The starting design is an 82-residue minibinder that lays a four-stranded sheet across helices and loops of its target, a CdiI immunity protein domain-containing protein from an Acetobacteraceae bacterium.

Target sequence: MNKKYYIDKTELHDADGLTEGHLWKRIFPELPDFFRSYLNYSVLDELGDGETAAETIPVAVRGYDYETIKEVQAELAEMTWAVKQGKLNIEDFLEDVWIVLVPEYQNLSPLEWLADLQNLLEKAIQERYGEEF

Starting binder sequence: MLEKIVERIKEFLVEERGFLYGAYPFTFKNKIRYLIYAKKGENKIFINIYQRDGRVKAYIRSKGEEAKKVVKEIREIVEEMN

Here is the predicted structure of the unmutated complex.
């Protein structure tokens, strides 16, 4: 029994307030809100693309409790694995949660971009909660 | 001024171009920003719009031939109201 990394859009009803992002939360409970709130900033056109993700992820780490940010981290790793295995089309997810800042616009492959996000998240978590450095 | 431009974009997309429209306001660094999604058939428009240093800026992604033309008009709206 394999976990499925796609949604059934026939379940959407506008009158019910259900969106594609709500359906994705059945698969990744935290990532849709994380992406919408912290990874959908387009200050990258004139001000330094890498600085925006480097700036917003520490804010997210301060905004979530530890258990929640560790869940975000675990879900991002699972998404990265699913993309690498060809089980998840990242563009489907990004479109469904209304993300404007896609890796194509940053001249990054999906896997390069997801790896960058994971590194930034790990660094920000270690900086807030780690004592070894 | 951001709210006026966002409202103008909404009026344009919904009333003048017939798109379904949704917007999600959120706060980052104590400033409000908007994510906007508009859809008409296969045409899709995604906007991240915010104000910085007195100017409204919009980062826009689109899919579909009509959407690409509409995005050009949206950029003109933002430029004119800035």
């Amino acid at each position: 029994m394999n976990k499925k990394y796609y949604i059934d859009k026939t379940e959407l009803h506008d009158a019910d307030g259900l969106t594609e992002g709500h359906l994705w939360k059945r698969i990744f409970p935290e990532l849709p809100d994380f992406f919408r709130s912290y990874l959908n900033y387009s200050v990258l056109d004139e001000l330094g693309d890498g600085e925006t993700a480097a700036e917003t992820i520490p804010v997210a780490v301060r905004g979530y409790d530890y258990e929640t940010i560790k869940e975000v981290q675990a879900e991002l790793a699972e998404m990265t694995w699913a993309v690498k295995q060809g089980k998840l089309n990242i563009e489907d997810f990004l479109e469904d949660v209304w993300i404007v800042l896609v890796p194509e616009y940053q001249n990054l492959s999906p896997l390069e971009w997801l790896a960058d996000l994971q590194n930034l998240l790990e660094k920000a978590i270690q900086e807030r909660y780690g004592e070894e450095f | 001024m951001l709210e006026k431009i966002v409202e103008r974009i909404k009026e344009f997309l919904v009333e003048e171009r017939g798109f379904l429209y949704g917007a999600y306001p959120f706060t980052f660094k104590n400033k409000i920003r908007y994510l906007i999604y508009a859809k008409k058939g296969e045409n899709k428009i995604f906007i991240n719009i915010y104000q910085r240093d007195g100017r409204v800026k919009a980062y826009i992604r689109s899919k579909g031939e009509e959407a690409k033309k509409v995005v050009k008009e949206i950029r003109e709206i933002v430029e004119e109201m800035n």

The binder's Tyr24, Tyr37 and Phe46 gather on target Trp98, while its Phe26 and Phe28 rest against target Tyr41. Its Lys44, Arg61 and Lys63 form salt bridges with an acidic patch made by target Glu91 and Glu95. All structures and changes in binding here are computed, not measured. Below, target residues are marked as such, and all others belong to the binder.

Step 1 is K29L, which greatly raises predicted affinity over the starting design. Lys29, in a loop, has no lasting contact with the target, whereas Leu29 lies against target Glu46, probably along the nonpolar stem of that side chain. Nearby, Phe28 also reaches target Glu46, and Asn48 gains a hydrogen bond to the backbone of target Tyr41. Leu35 and Lys44 give up some packing, so the benefit may reflect a resettling of the whole sheet. This design becomes the running best.

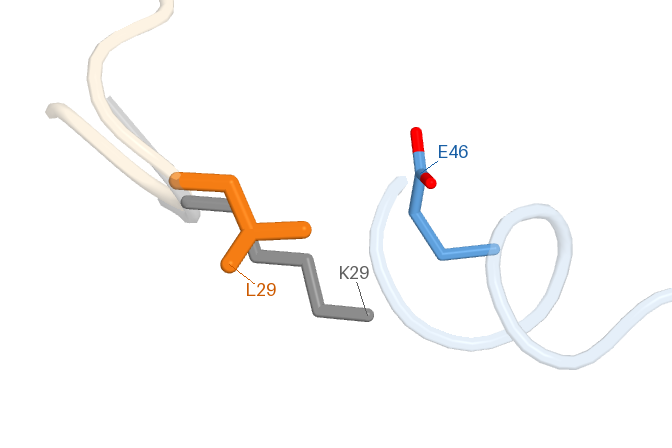
K29L beside target Glu46, with the old binder laid onto the new pose, the old side chain gray, the new one orange and the target residue blue. Throughout, dashed lines are the polar contacts of just the one model drawn; the discussion ignores those that don't recur across predictions.

In step 2, N48M/K57R is predicted to make the binder far less potent than the running best. Asn48 on strand 3 hydrogen-bonds to the backbone of target Tyr41, and Lys57 on strand 4 pairs with target Asp45. The variant cannot be placed reliably. Methionine lacks asparagine's polar amide and arginine is bulkier than lysine, so either replacement could be responsible. Neither is kept.

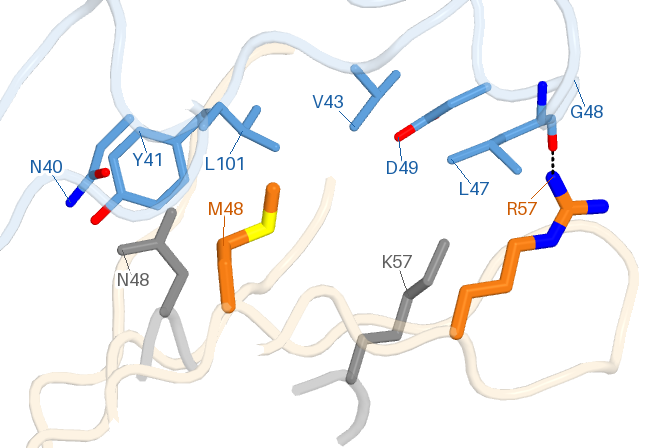
N48M/K57R with nearby target residues, including Asn40, Tyr41 and Asp49.

Step 3 tries K31R, and modelled binding deteriorates. Lys31 on strand 2 only grazes target Glu46, while Arg31 forms a salt bridge with it. However, Phe28 loses its packing against that glutamate, as does Lys63 against target Glu95. The new ion pair apparently does not repay the changes around it, and Lys31 stays.

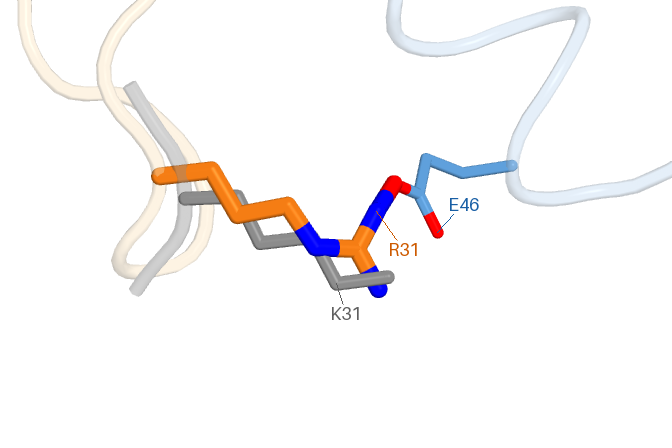
K31R beside target Glu46.

With the running best as the baseline, K57H in step 4 sharply lowers predicted affinity. Lys57 makes a salt bridge with target Asp45, and no dependable bound structure emerges with histidine there. Histidine is shorter and mostly uncharged at neutral pH, which suggests that this site needs lysine's reach and charge. The replacement is dropped.

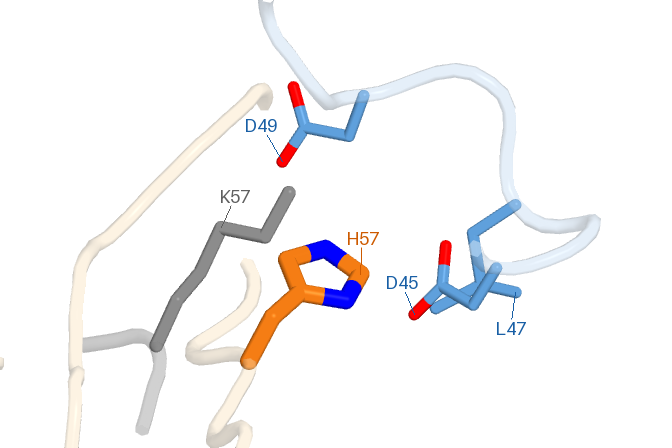
K57H with target Asp45, Leu47 and Asp49.

In step 5, R33K/I36W is expected to leave the binder much less potent. On strand 2, Arg33 touches target Ser42 and pairs with target Glu46, while Ile36 hardly reaches target Trp98. The variant's position on the target is uncertain. Tryptophan may be too large for its place in the fold, but its effect cannot be separated from the lysine's. Both are discarded.

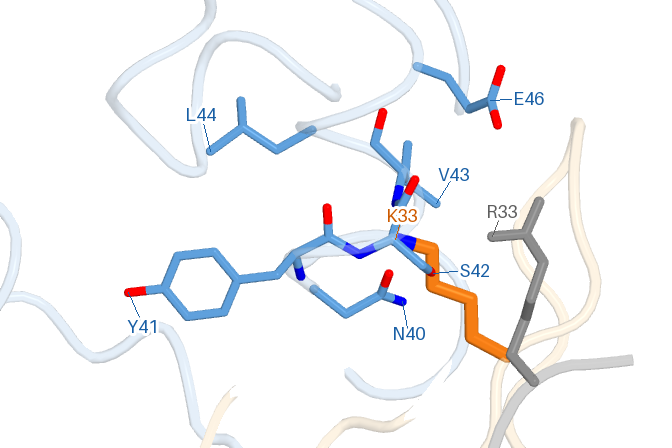
R33K, laid onto the earlier design's pose, among target residues including Tyr41, Ser42 and Glu46.

Step 6 brings A23K, and computed binding is essentially unchanged. Alanine and lysine alike only brush target Trp98 from strand 1, so the longer chain seems to find nothing to hold. Asn48 gains contact with target Asn40 and Ser42, while Phe28 slips off target Glu46. The running best keeps Ala23.

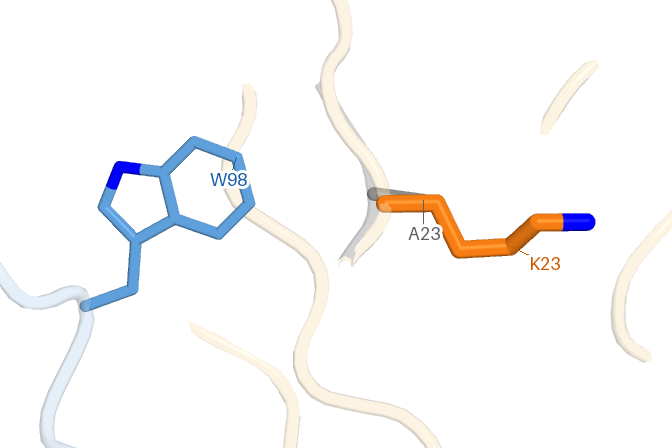
A23K near target Trp98.

In step 7, K44R/F46Y lowers predicted affinity far below the running best. On strand 3, Lys44 pairs with target Glu95, and Phe46 sits against target Glu95 and Trp98. The variant yields no trustworthy complex. An added hydroxyl or a broader charged group could crowd this patch, though neither is tested alone. The pair is not carried forward.

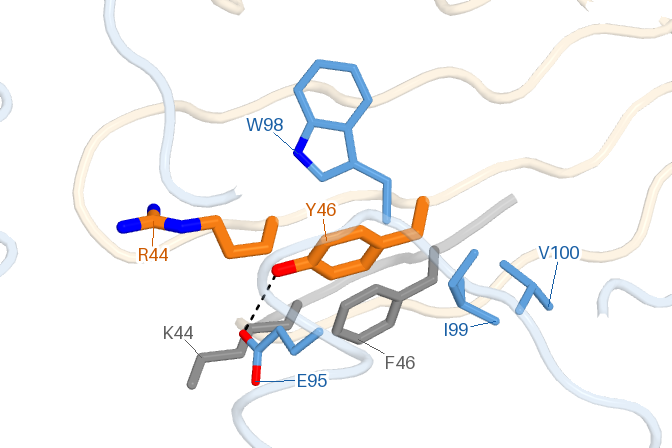
K44R/F46Y with target Glu95, Trp98, Ile99 and Val100.

Step 8, I60L/K63W, renders the binder far less potent in the prediction. On strand 4, Ile60 skims target Val100 and Tyr105, while Lys63 bridges target Glu91 and Glu95. The new contacts cannot be read with confidence. Losing a positive charge between these glutamates is a plausible cost, but Leu60 may contribute too. The running best stands.

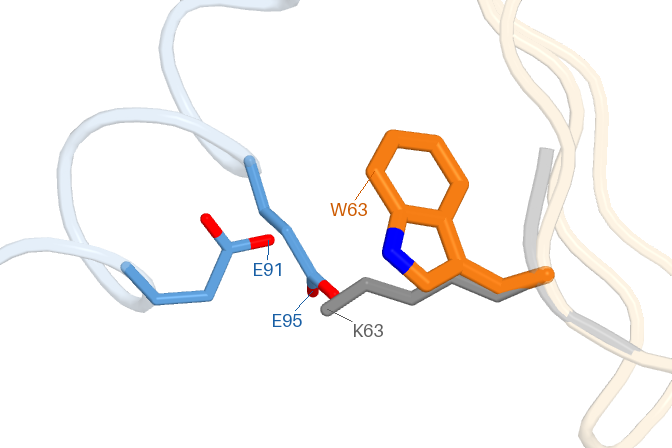
K63W, laid onto the earlier design's pose, with target Glu91 and Glu95.

For L29V/K44R, step 9, modelled binding deteriorates badly. The replacements alter Leu29, against target Glu46, and Lys44, paired with target Glu95, and the variant has no clear seat on the target. K44R is shared with step 7, which casts suspicion on it, yet valine may also fall short of leucine's reach. Neither is adopted.

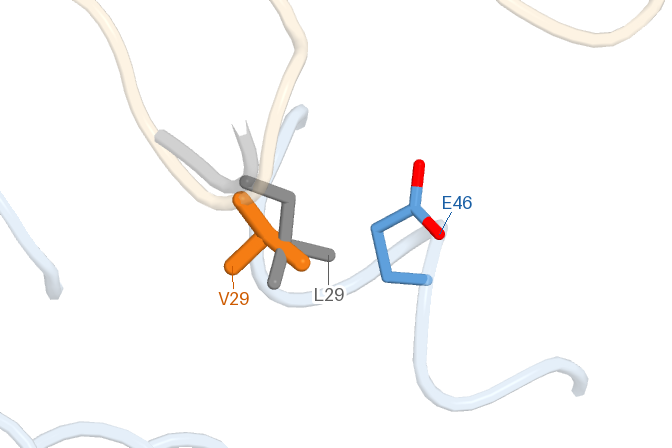
L29V, laid onto the earlier design's pose, beside target Glu46.

Against the running best, K57Y/Y59W in step 10 greatly lowers computed affinity. Tyrosine cannot reproduce the salt bridge from Lys57 to target Asp45, and tryptophan adds bulk where Tyr59 meets target Tyr41. No reliable placement shows how they would sit. Step 4 suggests that losing Lys57 could be enough, leaving the effect of Trp59 open. Both are set aside.

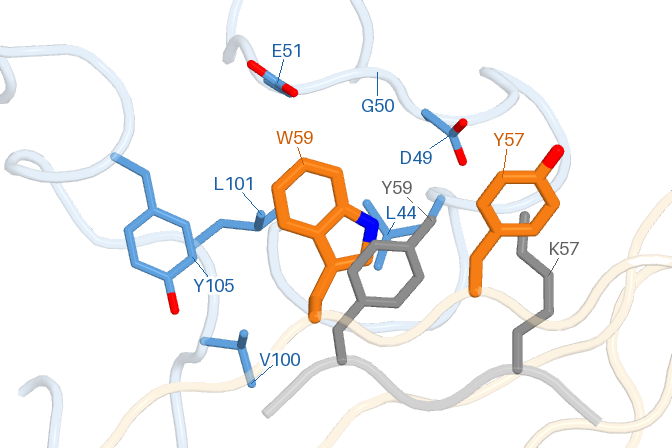
K57Y/Y59W among target residues including Leu44, Asp49, Val100 and Tyr105.

In step 11, R61Q is predicted to make the binder much less potent. From strand 4, Arg61 pairs with target Glu91, hydrogen-bonds to the backbone of target Ile99 and lies against target Val100, Val102 and Tyr105. With glutamine, the bound arrangement becomes uncertain. A shorter, neutral side chain probably cannot do all these jobs at once, and Arg61 is retained.

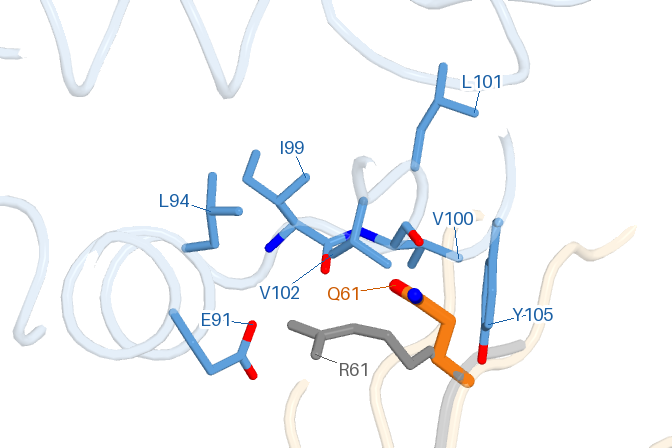
R61Q, laid onto the earlier design's pose, with target residues including Glu91, Ile99, Val102 and Tyr105.

Step 12 tries R33N/N48D, and predicted binding improves. Asn33 still touches target Ser42 but gives up arginine's salt bridge with target Glu46. Asp48, like asparagine, hydrogen-bonds to the backbone of target Tyr41 and rests against target Tyr41 and Val100. Elsewhere, Arg52 gains a salt bridge with target Glu46 and Tyr24 a hydrogen bond to target Ser37, while Lys63 loses packing against target Glu95. Shortening residue 33 may open the way for Arg52, but neither replacement can be credited alone. Both join K29L in the running best.

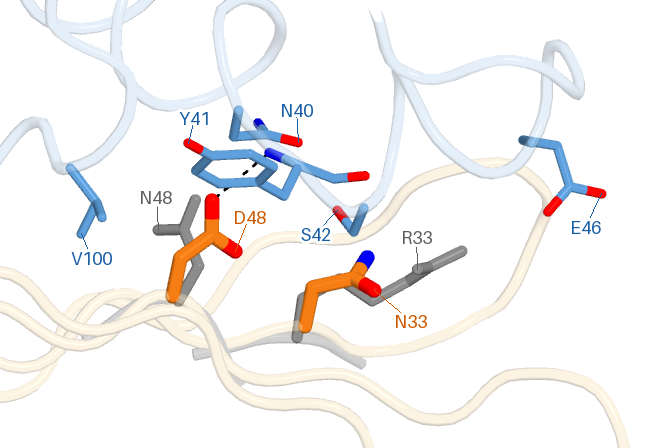
R33N/N48D with target Asn40, Tyr41, Ser42, Glu46 and Val100.

From this new baseline, Y50Q/I60L in step 13 steeply lowers modelled affinity. Tyr50 on strand 3 covers target Tyr41, Ser42 and Asp45 and hydrogen-bonds to the aspartate. Of these, Gln50 keeps only the serine, and it hydrogen-bonds to target Glu46 instead. Leu29 shifts from target Glu46 to target Leu47, and Tyr24 loses its bond to target Ser37. Leu60 remains as marginal as isoleucine, so the missing ring is the likelier cause, although I60L is never tested alone. The pair is dropped.

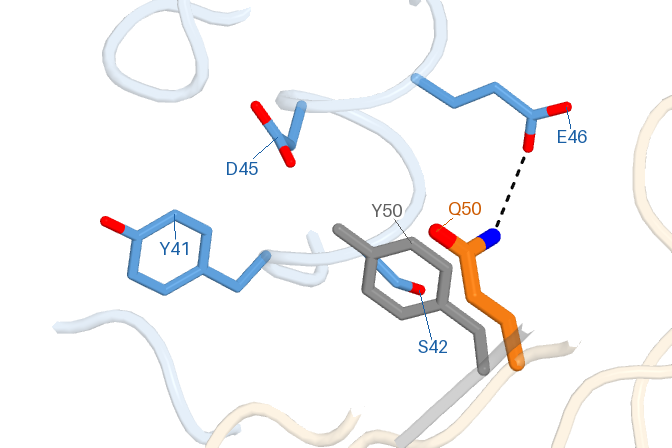
Y50Q with target Tyr41, Ser42, Asp45 and Glu46.

In step 14, Y37W/Y50R is expected to leave the binder far less potent than the running best. Tyr37 on strand 2 leans on target Trp98, and Tyr50 spans target Tyr41, Ser42 and Asp45. The variant gives no convincing complex. Removing the ring at position 50 may again be costly, or Trp37 may crowd its neighbours. Both tyrosines stay.

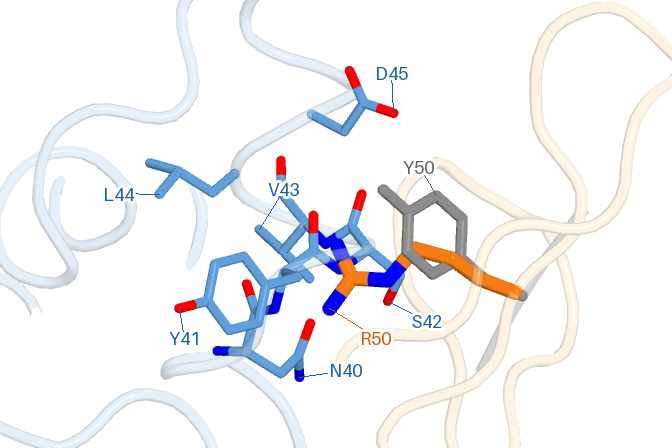
Y50R, laid onto the earlier design's pose, with target Asn40 through Asp45.

For Y24W/R52W, step 15, computed binding deteriorates. Trp24 keeps tyrosine's contact with target Arg36 and Trp98, but touches target Ser37 without hydrogen-bonding to it. On strand 3, Trp52 still lies against target Asp45 and Glu46, but lacks arginine's salt bridges to them and its bond to the aspartate's backbone. Packing seems a poor substitute for these polar contacts, though the cost cannot be divided between the replacements. Neither is kept.

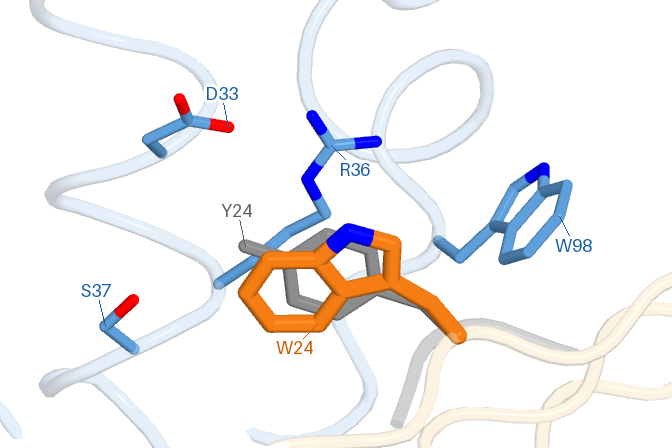
Y24W with target Asp33, Arg36, Ser37 and Trp98.

Step 16, Y59K, keeps predicted affinity near that of the running best. On strand 4, lysine rests against target Tyr41 as tyrosine does, presumably through its hydrocarbon stem. Arg52 loses its salt bridge with target Asp45 at no evident net cost. With no clear gain, Tyr59 remains.

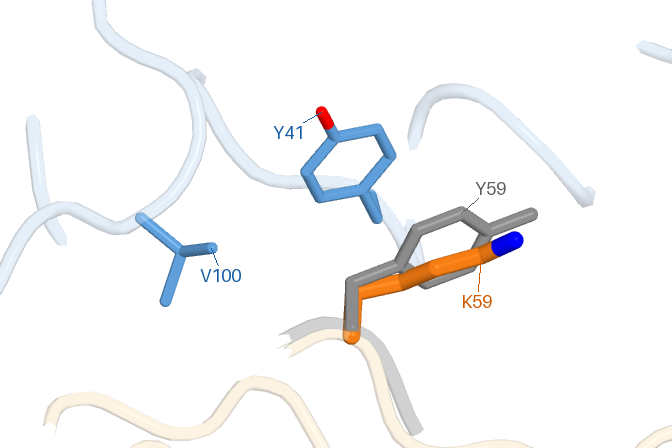
Y59K with target Tyr41 and Val100.

In step 17, K69E leaves the binder about equally potent in the prediction. Neither lysine nor glutamate at this site on helix 2 makes a persistent contact with the target, which is probably why reversing the charge matters so little. The replacement is not adopted.

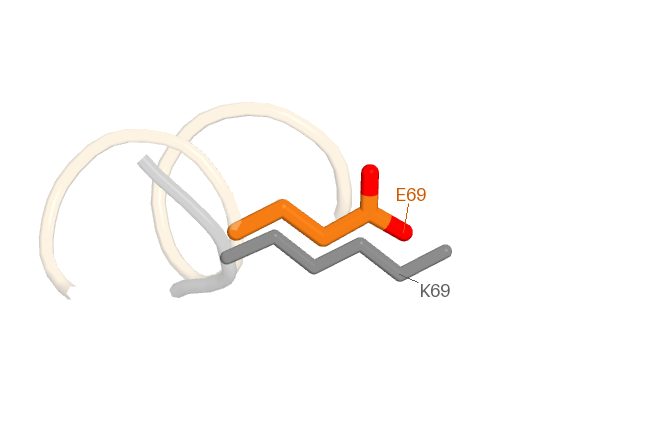
K69E, with no target residue close enough to be drawn.

The best design overall is K29L/R33N/N48D, from step 12. It is predicted to bind far better than the starting design, and its interface is modelled with confidence.

Final binder sequence: MLEKIVERIKEFLVEERGFLYGAYPFTFLNKINYLIYAKKGENKIFIDIYQRDGRVKAYIRSKGEEAKKVVKEIREIVEEMN

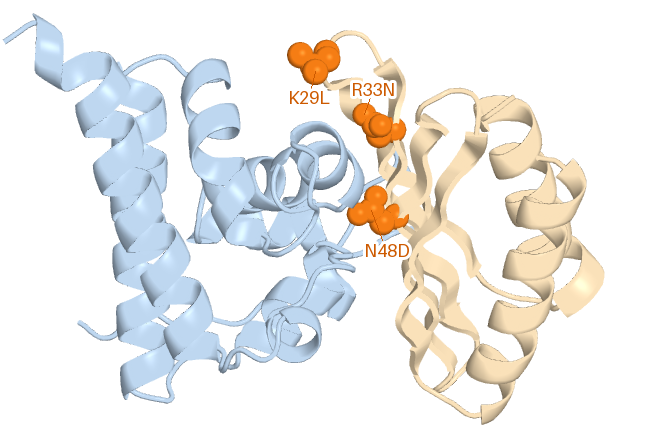
The final complex, with the target pale blue, the binder pale orange and the side chains changed by K29L/R33N/N48D as orange spheres.

Against this target, the predictions favor long, positive side chains placed precisely on its acidic patches. The clearest cases are Lys57, on target Asp45, and Arg61, on target Glu91 and the loop around target Ile99. Paired replacements suggest the same for Lys44 and Lys63 near target Glu95, and for Arg52 near target Glu46. For packing, the predictions favor leucine at position 29 and, less directly, tyrosine at 50, along with Tyr24, Tyr37 and Phe46 around target Trp98. The short, polar Asn33 and Asp48 are favored as a pair. Positions 23 and 59 tolerate lysine, and 69 tolerates glutamate. The changes to avoid are removing the charge at 57 or 61, trading salt bridges for aromatic bulk, and assuming that any added ion pair helps, since Arg31 makes one and still weakens predicted binding.